# Designing a minibinder for a proline-rich patch on RsmD

Proline and alanine make an awkward surface to bind. Their side chains are compact and nonpolar, with no charge to pair and no hydrogen bond to offer. Both are common at this site on RsmD, a 16S rRNA methyltransferase from Desulfuromonadales, where they sit in helices and loops alongside a few acidic residues.

The target sequence: MVIARQEIDVRIISGTARGTRLLSPGDISVRPTPDRVREAIFSIIFSRLGPLHGCKVLDLFSGTGAMALEALSRGATRAWLVDSGEEAGRIIPTNIENCHCGDRATLIRREAPAALGRLANDAPYDLIFMDPPYGRGLIPPILAAIDQLQLLAKAGLLVAESGLTDQVPDAVGRLDCLERRRYGTTNIHLFTPTIPKGQ

The starting design, a 77-residue minibinder that faces the site with two helices: SDNEGLTPEERAEKIAFIKDMIKIYGIAATTFFKKGVKKAANSNGSADDKEDIKKYLAYAAKYAKLYIEDKKKLAAQ

A model of the two together, with the target as the first chain:
């Protein structure tokens, strides 16, 4: 009998790994971004960045790795996946292997705040995902750290996922919120850097 | 104490997490404070500007408070 049926409910939508099923947490109450919401997010990404060839991707609070692995499948050059969870540490390596992207994906098993300084060594990133636990007020301080460390490329895009009641500011340092979208009980916030004049 | 029932490894992880949160709360407090001050310095006194300044300083105060709270948690370890 297959006990872990929930491990096949997340799938790569497009690109070289299209159709690949991703392991997800078993009977733990976890809400991965639905396939339809991930598809909508990547449609917006394409409209703003175009093809992902040459892009460096950072996936904070990676979970199953779905966002980063989708980006790699769609042509991104390299991705860093950050998650400190024991389950994610077990799941993400298998999902990387199943997507055949082991040479382009790096798992960092650390809390996102702890990882940011190390991540500066490979900055800037063209595409940053962050999906922290809802209701914990983590988005603004992590955005501030990303801004201070200049992790986001000048033409880059940051996609933050929040619950409906999370407060996400219109601007954090030099990062401006371009757009907000609601999908069911989830808000998506798109940030890009402003380019200072005369610097 | 807050550490009752933790292994030494679990306690070390808790301390490291508190330190990391202190760091990013401090960055946030400073970032929002600078934003509020810069907006005030460039303001024409409009209601929109006053509201924006209030929001940035409220964020700064929130994360300054969380910074202080976590400093106290760390000192209690």
């Amino acid at each position: 009998m297959v006990i872990a049926r929930q491990e096949i409910d997340v799938r790569i939508i497009s690109g070289t790994a299209r159709g690949t099923r991703l392991l997800s947490p078993g009977d733990i109450s976890v809400r991965p971004t639905p396939d339809r919401v991930r598809e909508a997010i990547f449609s917006i990404i394409f409209s703003r960045l175009g093809p992902l060839h040459g892009c460096k991707v950072l996936d904070l609070f990676s979970g199953t790795g779905a966002m980063a692995l989708e980006a790699l499948s769609r042509g991104a050059t390299r991705a860093w996946l950050v998650d400190s969870g024991e389950e994610a540490g077990r799941i993400i390596p298998t999902n990387i292997e199943n997507c055949h992207c082991g040479d382009r994906a790096t798992l960092i098993r650390r809390e996102a705040p702890a990882a940011l300084g190390r991540l500066a060594n490979d900055a800037p990133y063209d595409l940053i995902f962050m999906d922290p636990p809802y209701g914990r007020g983590l988005i603004p301080p992590i955005l501030a750290a990303i801004d201070q460390l200049q992790l986001l490329a000048k033409a880059g895009l940051l996609v933050a996922e929040s619950g409906l009641t999370d407060q996400v500011p219109d601007a954090v340092g030099r990062l401006d919120c371009l757009e907000r979208r609601r999908y069911g009980t989830t808000n998506i916030h798109l940030f890009t850097p402003t380019i200072p004049k005369g610097q | 104490s807050d550490n009752e029932g933790l292994t030494p490894e679990e306690r070390a992880e808790k301390i490291a997490f508190i330190k990391d949160m202190i760091k990013i709360y401090g960055i946030a407090a400073t970032t929002f404070f600078k934003k509020g001050v810069k907006k005030a310095a460039n303001s024409n006194g409009s209601a929109d500007d006053k509201e924006d300044i209030k929001k940035y300083l409220a964020y700064a105060a929130k994360y300054a408070k969380l910074y202080i709270e976590d400093k106290k948690k760390l000192a209690a370890q």

Each variant is built on the best design so far, called the template, and compared with it. All structures and binding effects here are computed rather than measured, so they may be mistaken.

## 1. What do arginine at 55 and methionine at 59 do?

K55R/Y59M makes predicted binding far weaker. In the template, binder Y59 rests against target P169, while K55 has no lasting contact. The variant has no reliable placement on the target. Losing a flat ring against proline is a plausible cause, though the two changes are not tested separately.

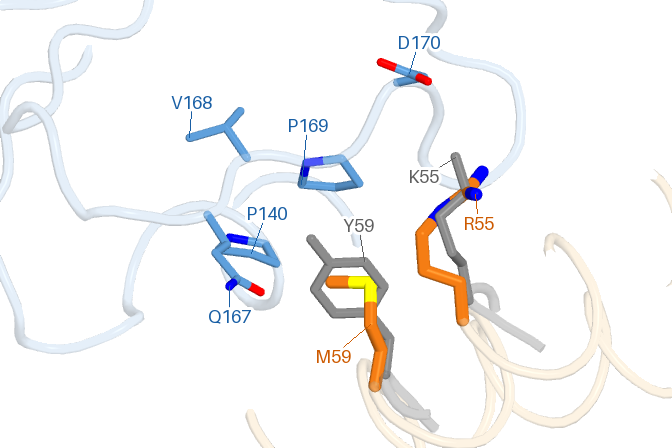
Y59M and K55R near target Q167 to D170, with old side chains in gray, new ones in orange and target residues in blue. Each close-up shows one of several predicted models, with close polar atoms joined by dashes; the text follows the consensus of the predictions, so the two can differ.

## 2. Can positions 21 and 28 take polar side chains?

With M21K/A28S, predicted binding is much weaker. Binder M21 lies against target P113 and binder A28 against P141, and the variant's position becomes uncertain. Both changes bring polar groups to proline rings, which probably cannot repay the cost of stripping away their water.

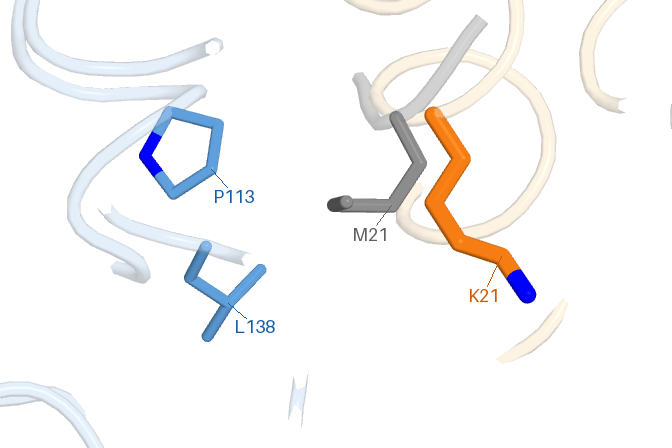
M21K overlaid on the template's pose, beside target P113 and L138.

## 3. How do methionine at 27 and tyrosine at 32 fare?

I27M/F32Y gives far weaker predicted binding. Binder I27 covers target A144, A145 and Q148, while F32 meets P140, P169 and V172. No convincing complex emerges. The added hydroxyl may suit those nonpolar neighbors poorly, or flexible methionine may fit less snugly than isoleucine.

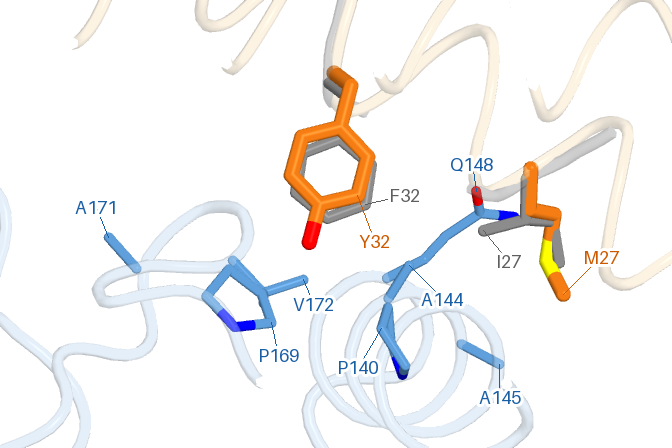
F32Y and I27M overlaid on the template's pose, near target P140, A144, Q148 and P169.

## 4. What does a hydroxyl at 17 do?

Predicted binding is stronger with F17Y, which becomes the template. The binder's ring lies against target E111 both before and after. A more polar ring tip may be more comfortable beside a glutamate, but no new hydrogen bond appears, so the contacts leave the gain unexplained.

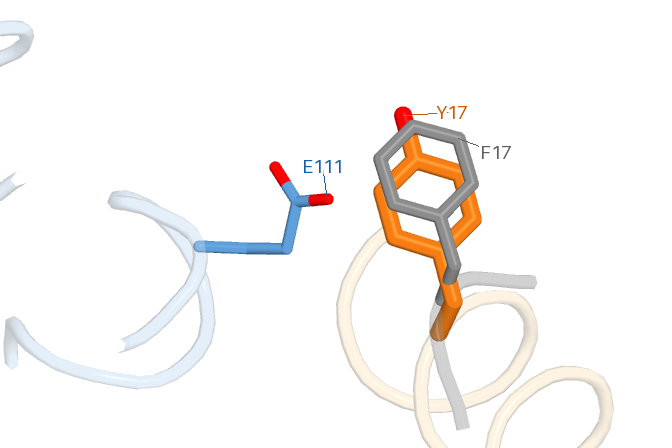
F17Y beside target E111.

## 5. What follows from arginine at 24 and phenylalanine at 56?

For I24R/Y56F, predicted binding turns out far weaker. Binder I24 bridges target P113 and P141, whereas Y56 only grazes A171. The variant finds no dependable fit. A long, charged side chain between the prolines is the likelier culprit, although Y56F could contribute.

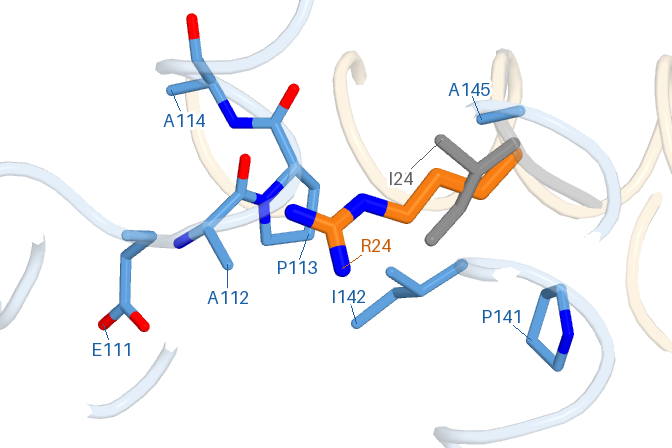
I24R overlaid on the template's pose, near target P113, P141 and I142.

## 6. What happens when 20, 24, 25 and 59 change together?

D20L/I24V/Y25L/Y59S leaves predicted binding much weaker. All of the original binder residues touch target prolines: D20 at P113, I24 at P113 and P141, Y25 at P141, and Y59 at P169. How the variant would sit is unclear. Removing two rings and shortening I24 probably leaves those prolines less well covered.

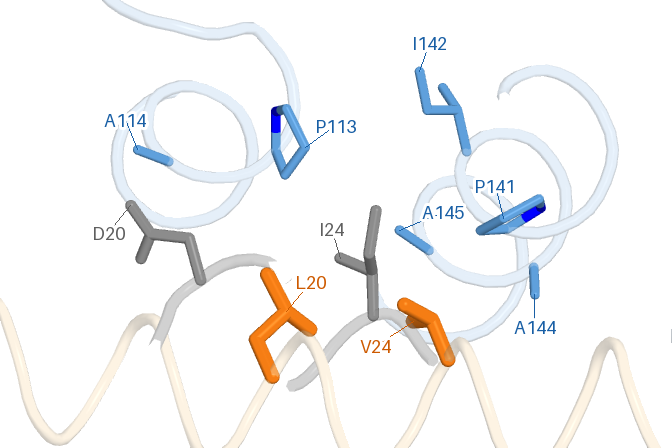
I24V and D20L near target P113, A114 and P141.

## 7. How does the site respond to smaller side chains?

Predicted binding is far weaker for I24V/A28G/Y56M/Y59T. The changes trim binder residues that meet target P113, P141 and P169, and no trustworthy arrangement results. Glycine also tends to destabilize helices, so both packing and folding may suffer.

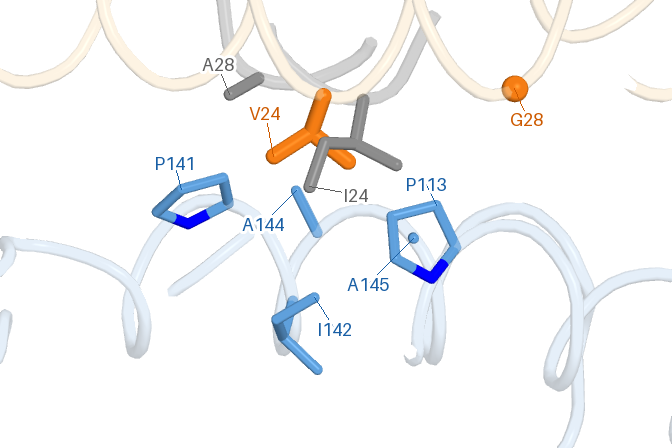
I24V and A28G near target P113, P141 and A144.

## 8. What comes of changes spread along the chain?

S1D/Y17Q/A47E/Y63F makes predicted binding far weaker. Binder positions 1 and 47 have no persistent target contact either way, and Q17 loses the contact with target E111.

The binder also sits differently. Its Y63 hydrogen-bonds to the backbone of target G137 and lies against P140 and P141, but F63 ends up by A144, A145 and Q148. The missing hydroxyl may have helped fix the orientation, though this variant cannot single it out.

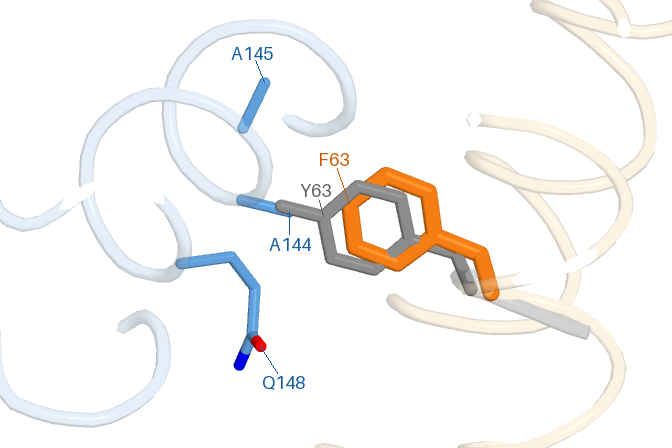
Y63F with the two binders superimposed, near target A144, A145 and Q148.

## 9. Can serine stand in at 27?

I27S alone is enough to make predicted binding far weaker. Binder I27 spreads over A144, A145 and Q148 on a target helix, and with serine there the complex is poorly defined. A small polar side chain presumably cannot supply the nonpolar surface that the short alanines need.

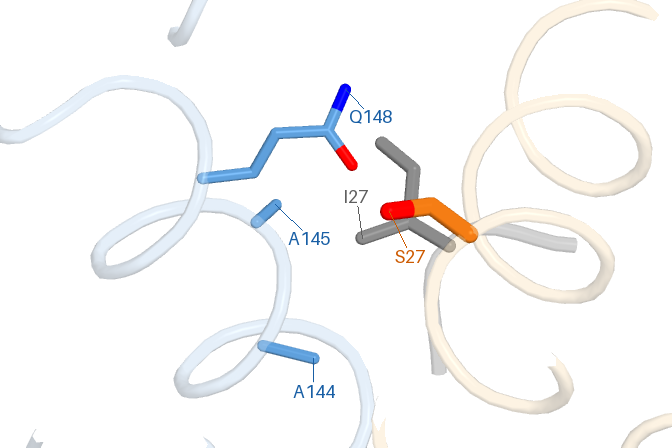
I27S overlaid on the template's pose, facing target A144, A145 and Q148.

## 10. What about nonpolar residues at 17 and 20?

With Y17I/D20F, predicted binding is much weaker. The template sets Y17 against target E111 and D20 against P113 and A114, while the variant has no clear resting place. Phenylalanine may crowd the space that aspartate occupies, or isoleucine may be a poor substitute for the ring.

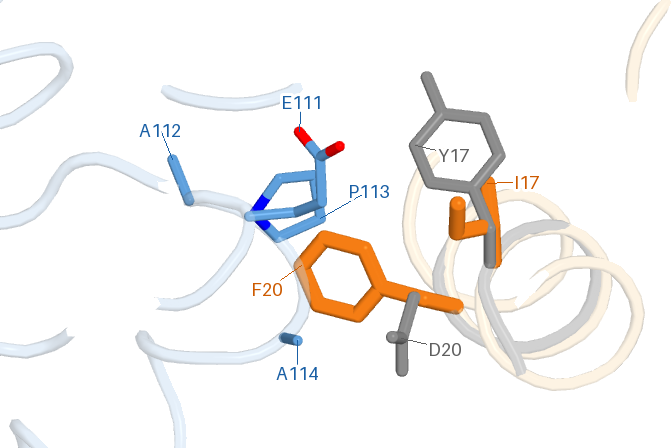
D20F and Y17I overlaid on the template's pose, near target E111 to A114.

## 11. What does a new mix of nonpolar side chains do?

K23F/T30I/F32L/Y59W yields stronger predicted binding, and all four changes enter the template. Binder W59 extends along target Q167, V168 and P169, where tyrosine met only P169. L32 just brushes the patch that F32 pressed against, and positions 23 and 30 still have no regular target contact.

Nearby, binder Y56 now lies against P169 and hydrogen-bonds to the backbone of D170, although binder D52 comes close to that same negatively charged target residue. A broader hold on this loop may explain the gain, but no single change can be credited.

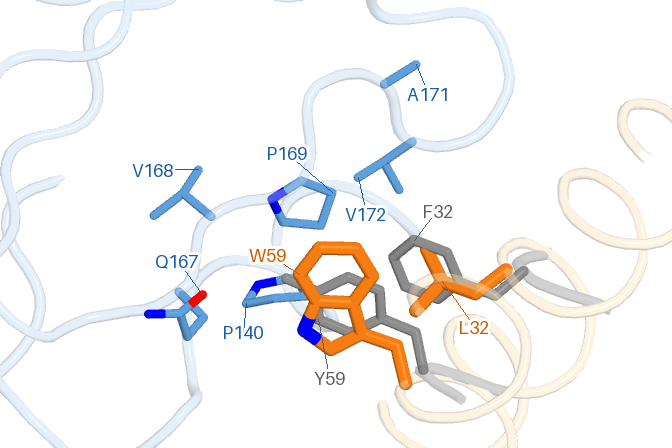
F32L and Y59W near target P140, Q167 to P169, A171 and V172.

## 12. What role do the hydroxyls at 25 and 63 play?

Y25F/Y63F gives far weaker predicted binding. Both binder tyrosines touch target P141, and Y63 also hydrogen-bonds to the backbone of G137. Although the rings remain, the variant cannot be placed with confidence. At least one hydroxyl seems to matter, and the G137 bond makes Y63 the stronger candidate.

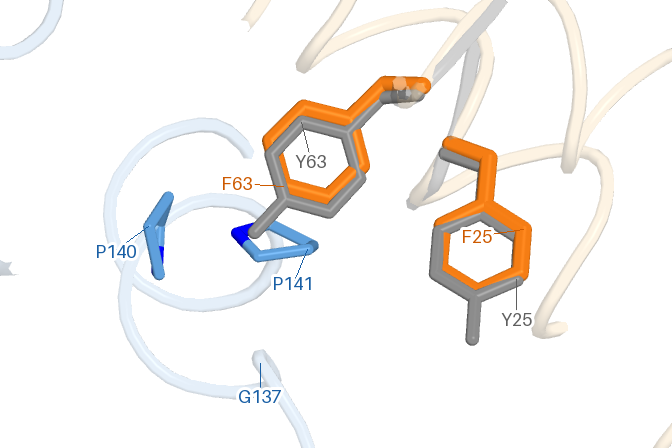
Y63F and Y25F overlaid on the template's pose, near target G137, P140 and P141.

## 13. Does length matter for the acid at 20?

Predicted binding is weaker with D20E. Binder E20 touches target P113 and A114 just as aspartate does, so the contacts do not account for the loss. The longer side chain may simply give up more freedom of movement for the same packing.

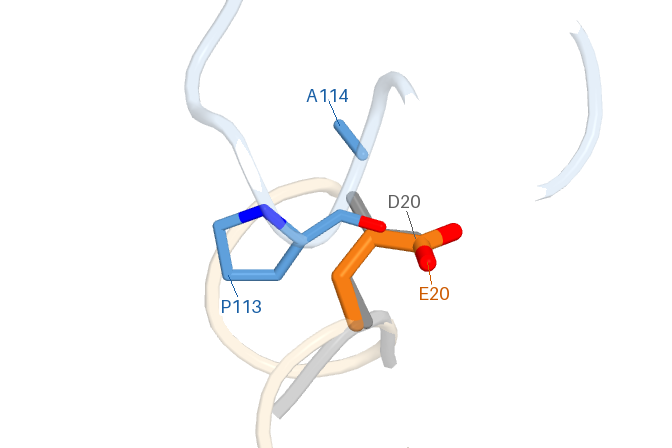
D20E beside target P113 and A114.

## 14. How does tryptophan behave at 56?

Y56W results in weaker predicted binding. Binder Y56 lies against target P169 and hydrogen-bonds to the backbone of D170 and A171. W56 packs against P169 and A171 but makes neither bond. Binder D52 is no longer close to D170, yet that relief apparently does not offset the lost polar contacts.

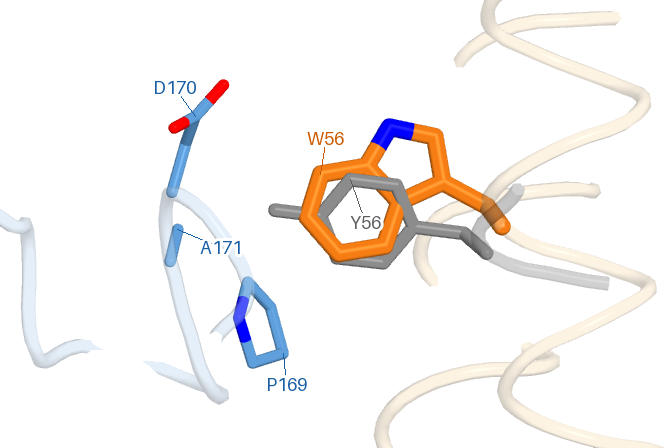
Y56W beside target P169, D170 and A171.

## 15. What happens when lysines are swapped in and out?

I24K/T31Y/K35Q/K62Y makes predicted binding far weaker. In the template, I24 spans target P113 and P141, T31 touches V172, K35 hydrogen-bonds to the backbone of G173, and K62 skims G137. The variant settles into no credible position. As with arginine earlier, charge at 24 is a suspect, but again it does not come alone.

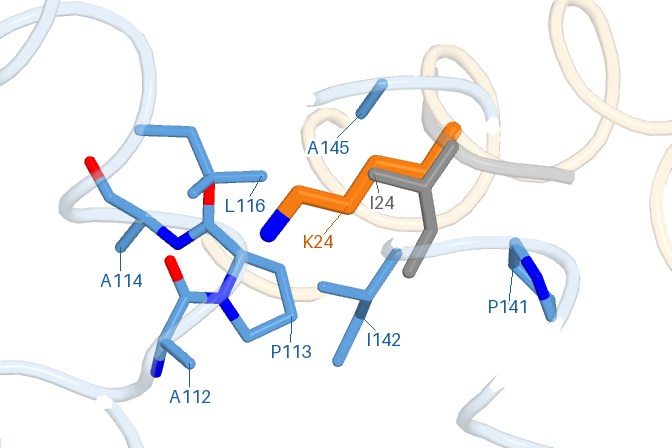
I24K overlaid on the template's pose, near target P113, P141 and I142.

## 16. Can isoleucine and arginine serve at 25 and 63?

For Y25I/Y63R, predicted binding is much weaker. Both binder rings on target P141 are gone, and the docking becomes uncertain. Arginine can donate hydrogen bonds, but it probably cannot reproduce the way tyrosine covers the prolines while reaching the G137 backbone.

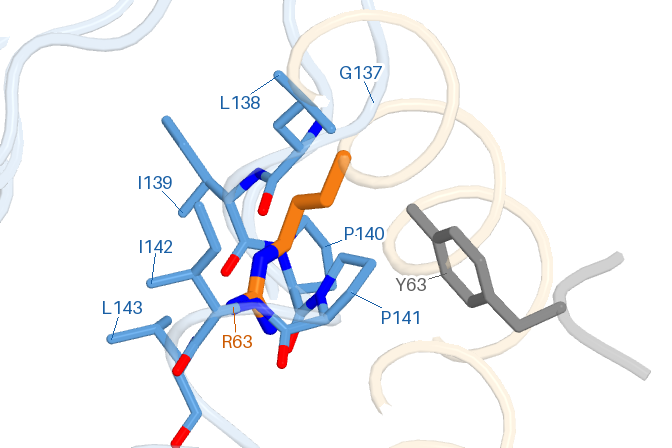
Y63R overlaid on the template's pose, near target G137, P140 and P141.

## 17. What do lysine at 31 and phenylalanine at 59 bring?

With T31K/W59F, predicted binding is stronger, and the pair joins the template. Binder T31 touched only target V172. K31 instead runs past A144 and G173, forming a salt bridge with D147 and a hydrogen bond with Q148. Unlike the lysines tried beside prolines, this one has an acidic partner, which plausibly drives the gain, though it is not tested alone.

Binder F59 keeps tryptophan's contacts with Q167, V168 and P169. Binder L32 now sits firmly against P169, while Y56 gives up that contact and its bond to D170.

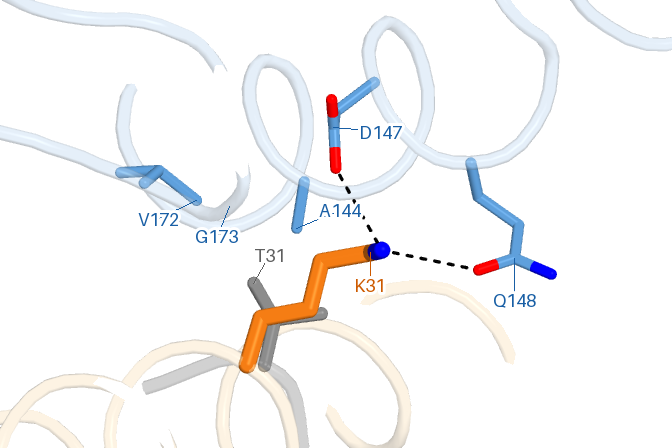
T31K among target A144, D147, Q148, V172 and G173.

## 18. How do histidine at 17 and tyrosine at 28 fit?

Y17H/A28Y produces far weaker predicted binding. The template has Y17 against target E111 and A28 against P141, and the variant lacks a well-defined binding mode. A tyrosine may not fit where a methyl group already reaches the proline, though histidine could share the blame.

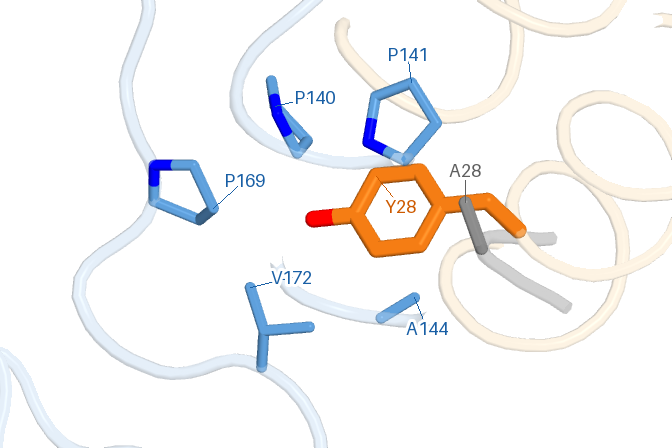
A28Y near target P140, P141, A144, P169 and V172.

## What this target wants from a binder

The best design comes from variant 17, and its predicted binding is far stronger than the starting design's, with a confidently modelled interface. It carries F17Y/K23F/T30I/T31K/F32L/Y59F.

Its sequence: SDNEGLTPEERAEKIAYIKDMIFIYGIAAIKLFKKGVKKAANSNGSADDKEDIKKYLAFAAKYAKLYIEDKKKLAAQ

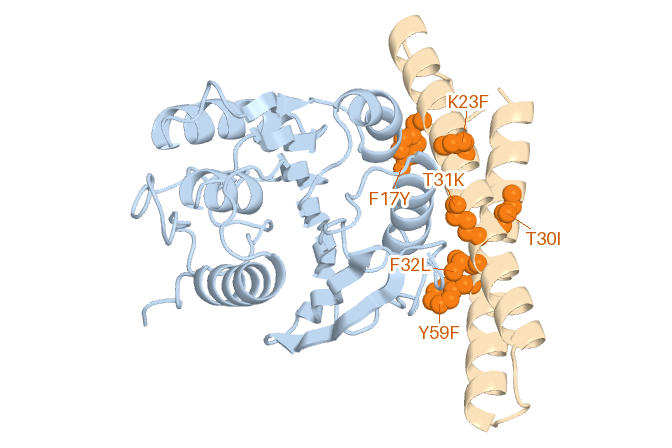
The final complex, with the target in pale blue, the binder in pale orange and side chains that differ from the start as orange spheres.

The predictions favor close-fitting nonpolar cover for the target's prolines and alanines. On the binder's first helix, M21, I24, Y25 and the small A28 cover P113 and P141, I27 meets A144 and Q148, and L32 touches P169. On the second, an aromatic ring at 59 lies along Q167 to P169.

Polar groups are favored where they have partners: binder K31 with target D147 and Q148, and binder K35, Y56 and Y63 with the backbone of G173, A171 and G137, respectively. Tyrosine is also preferred at 17, beside target E111, and aspartate at 20, for less obvious reasons.

The clearest things to avoid are serine at 27, glutamate at 20 and tryptophan at 56, each tested alone. Combined changes also caution against charge at 21 or 24, a bulky ring at 28, and replacing the tyrosines at 25 and 63.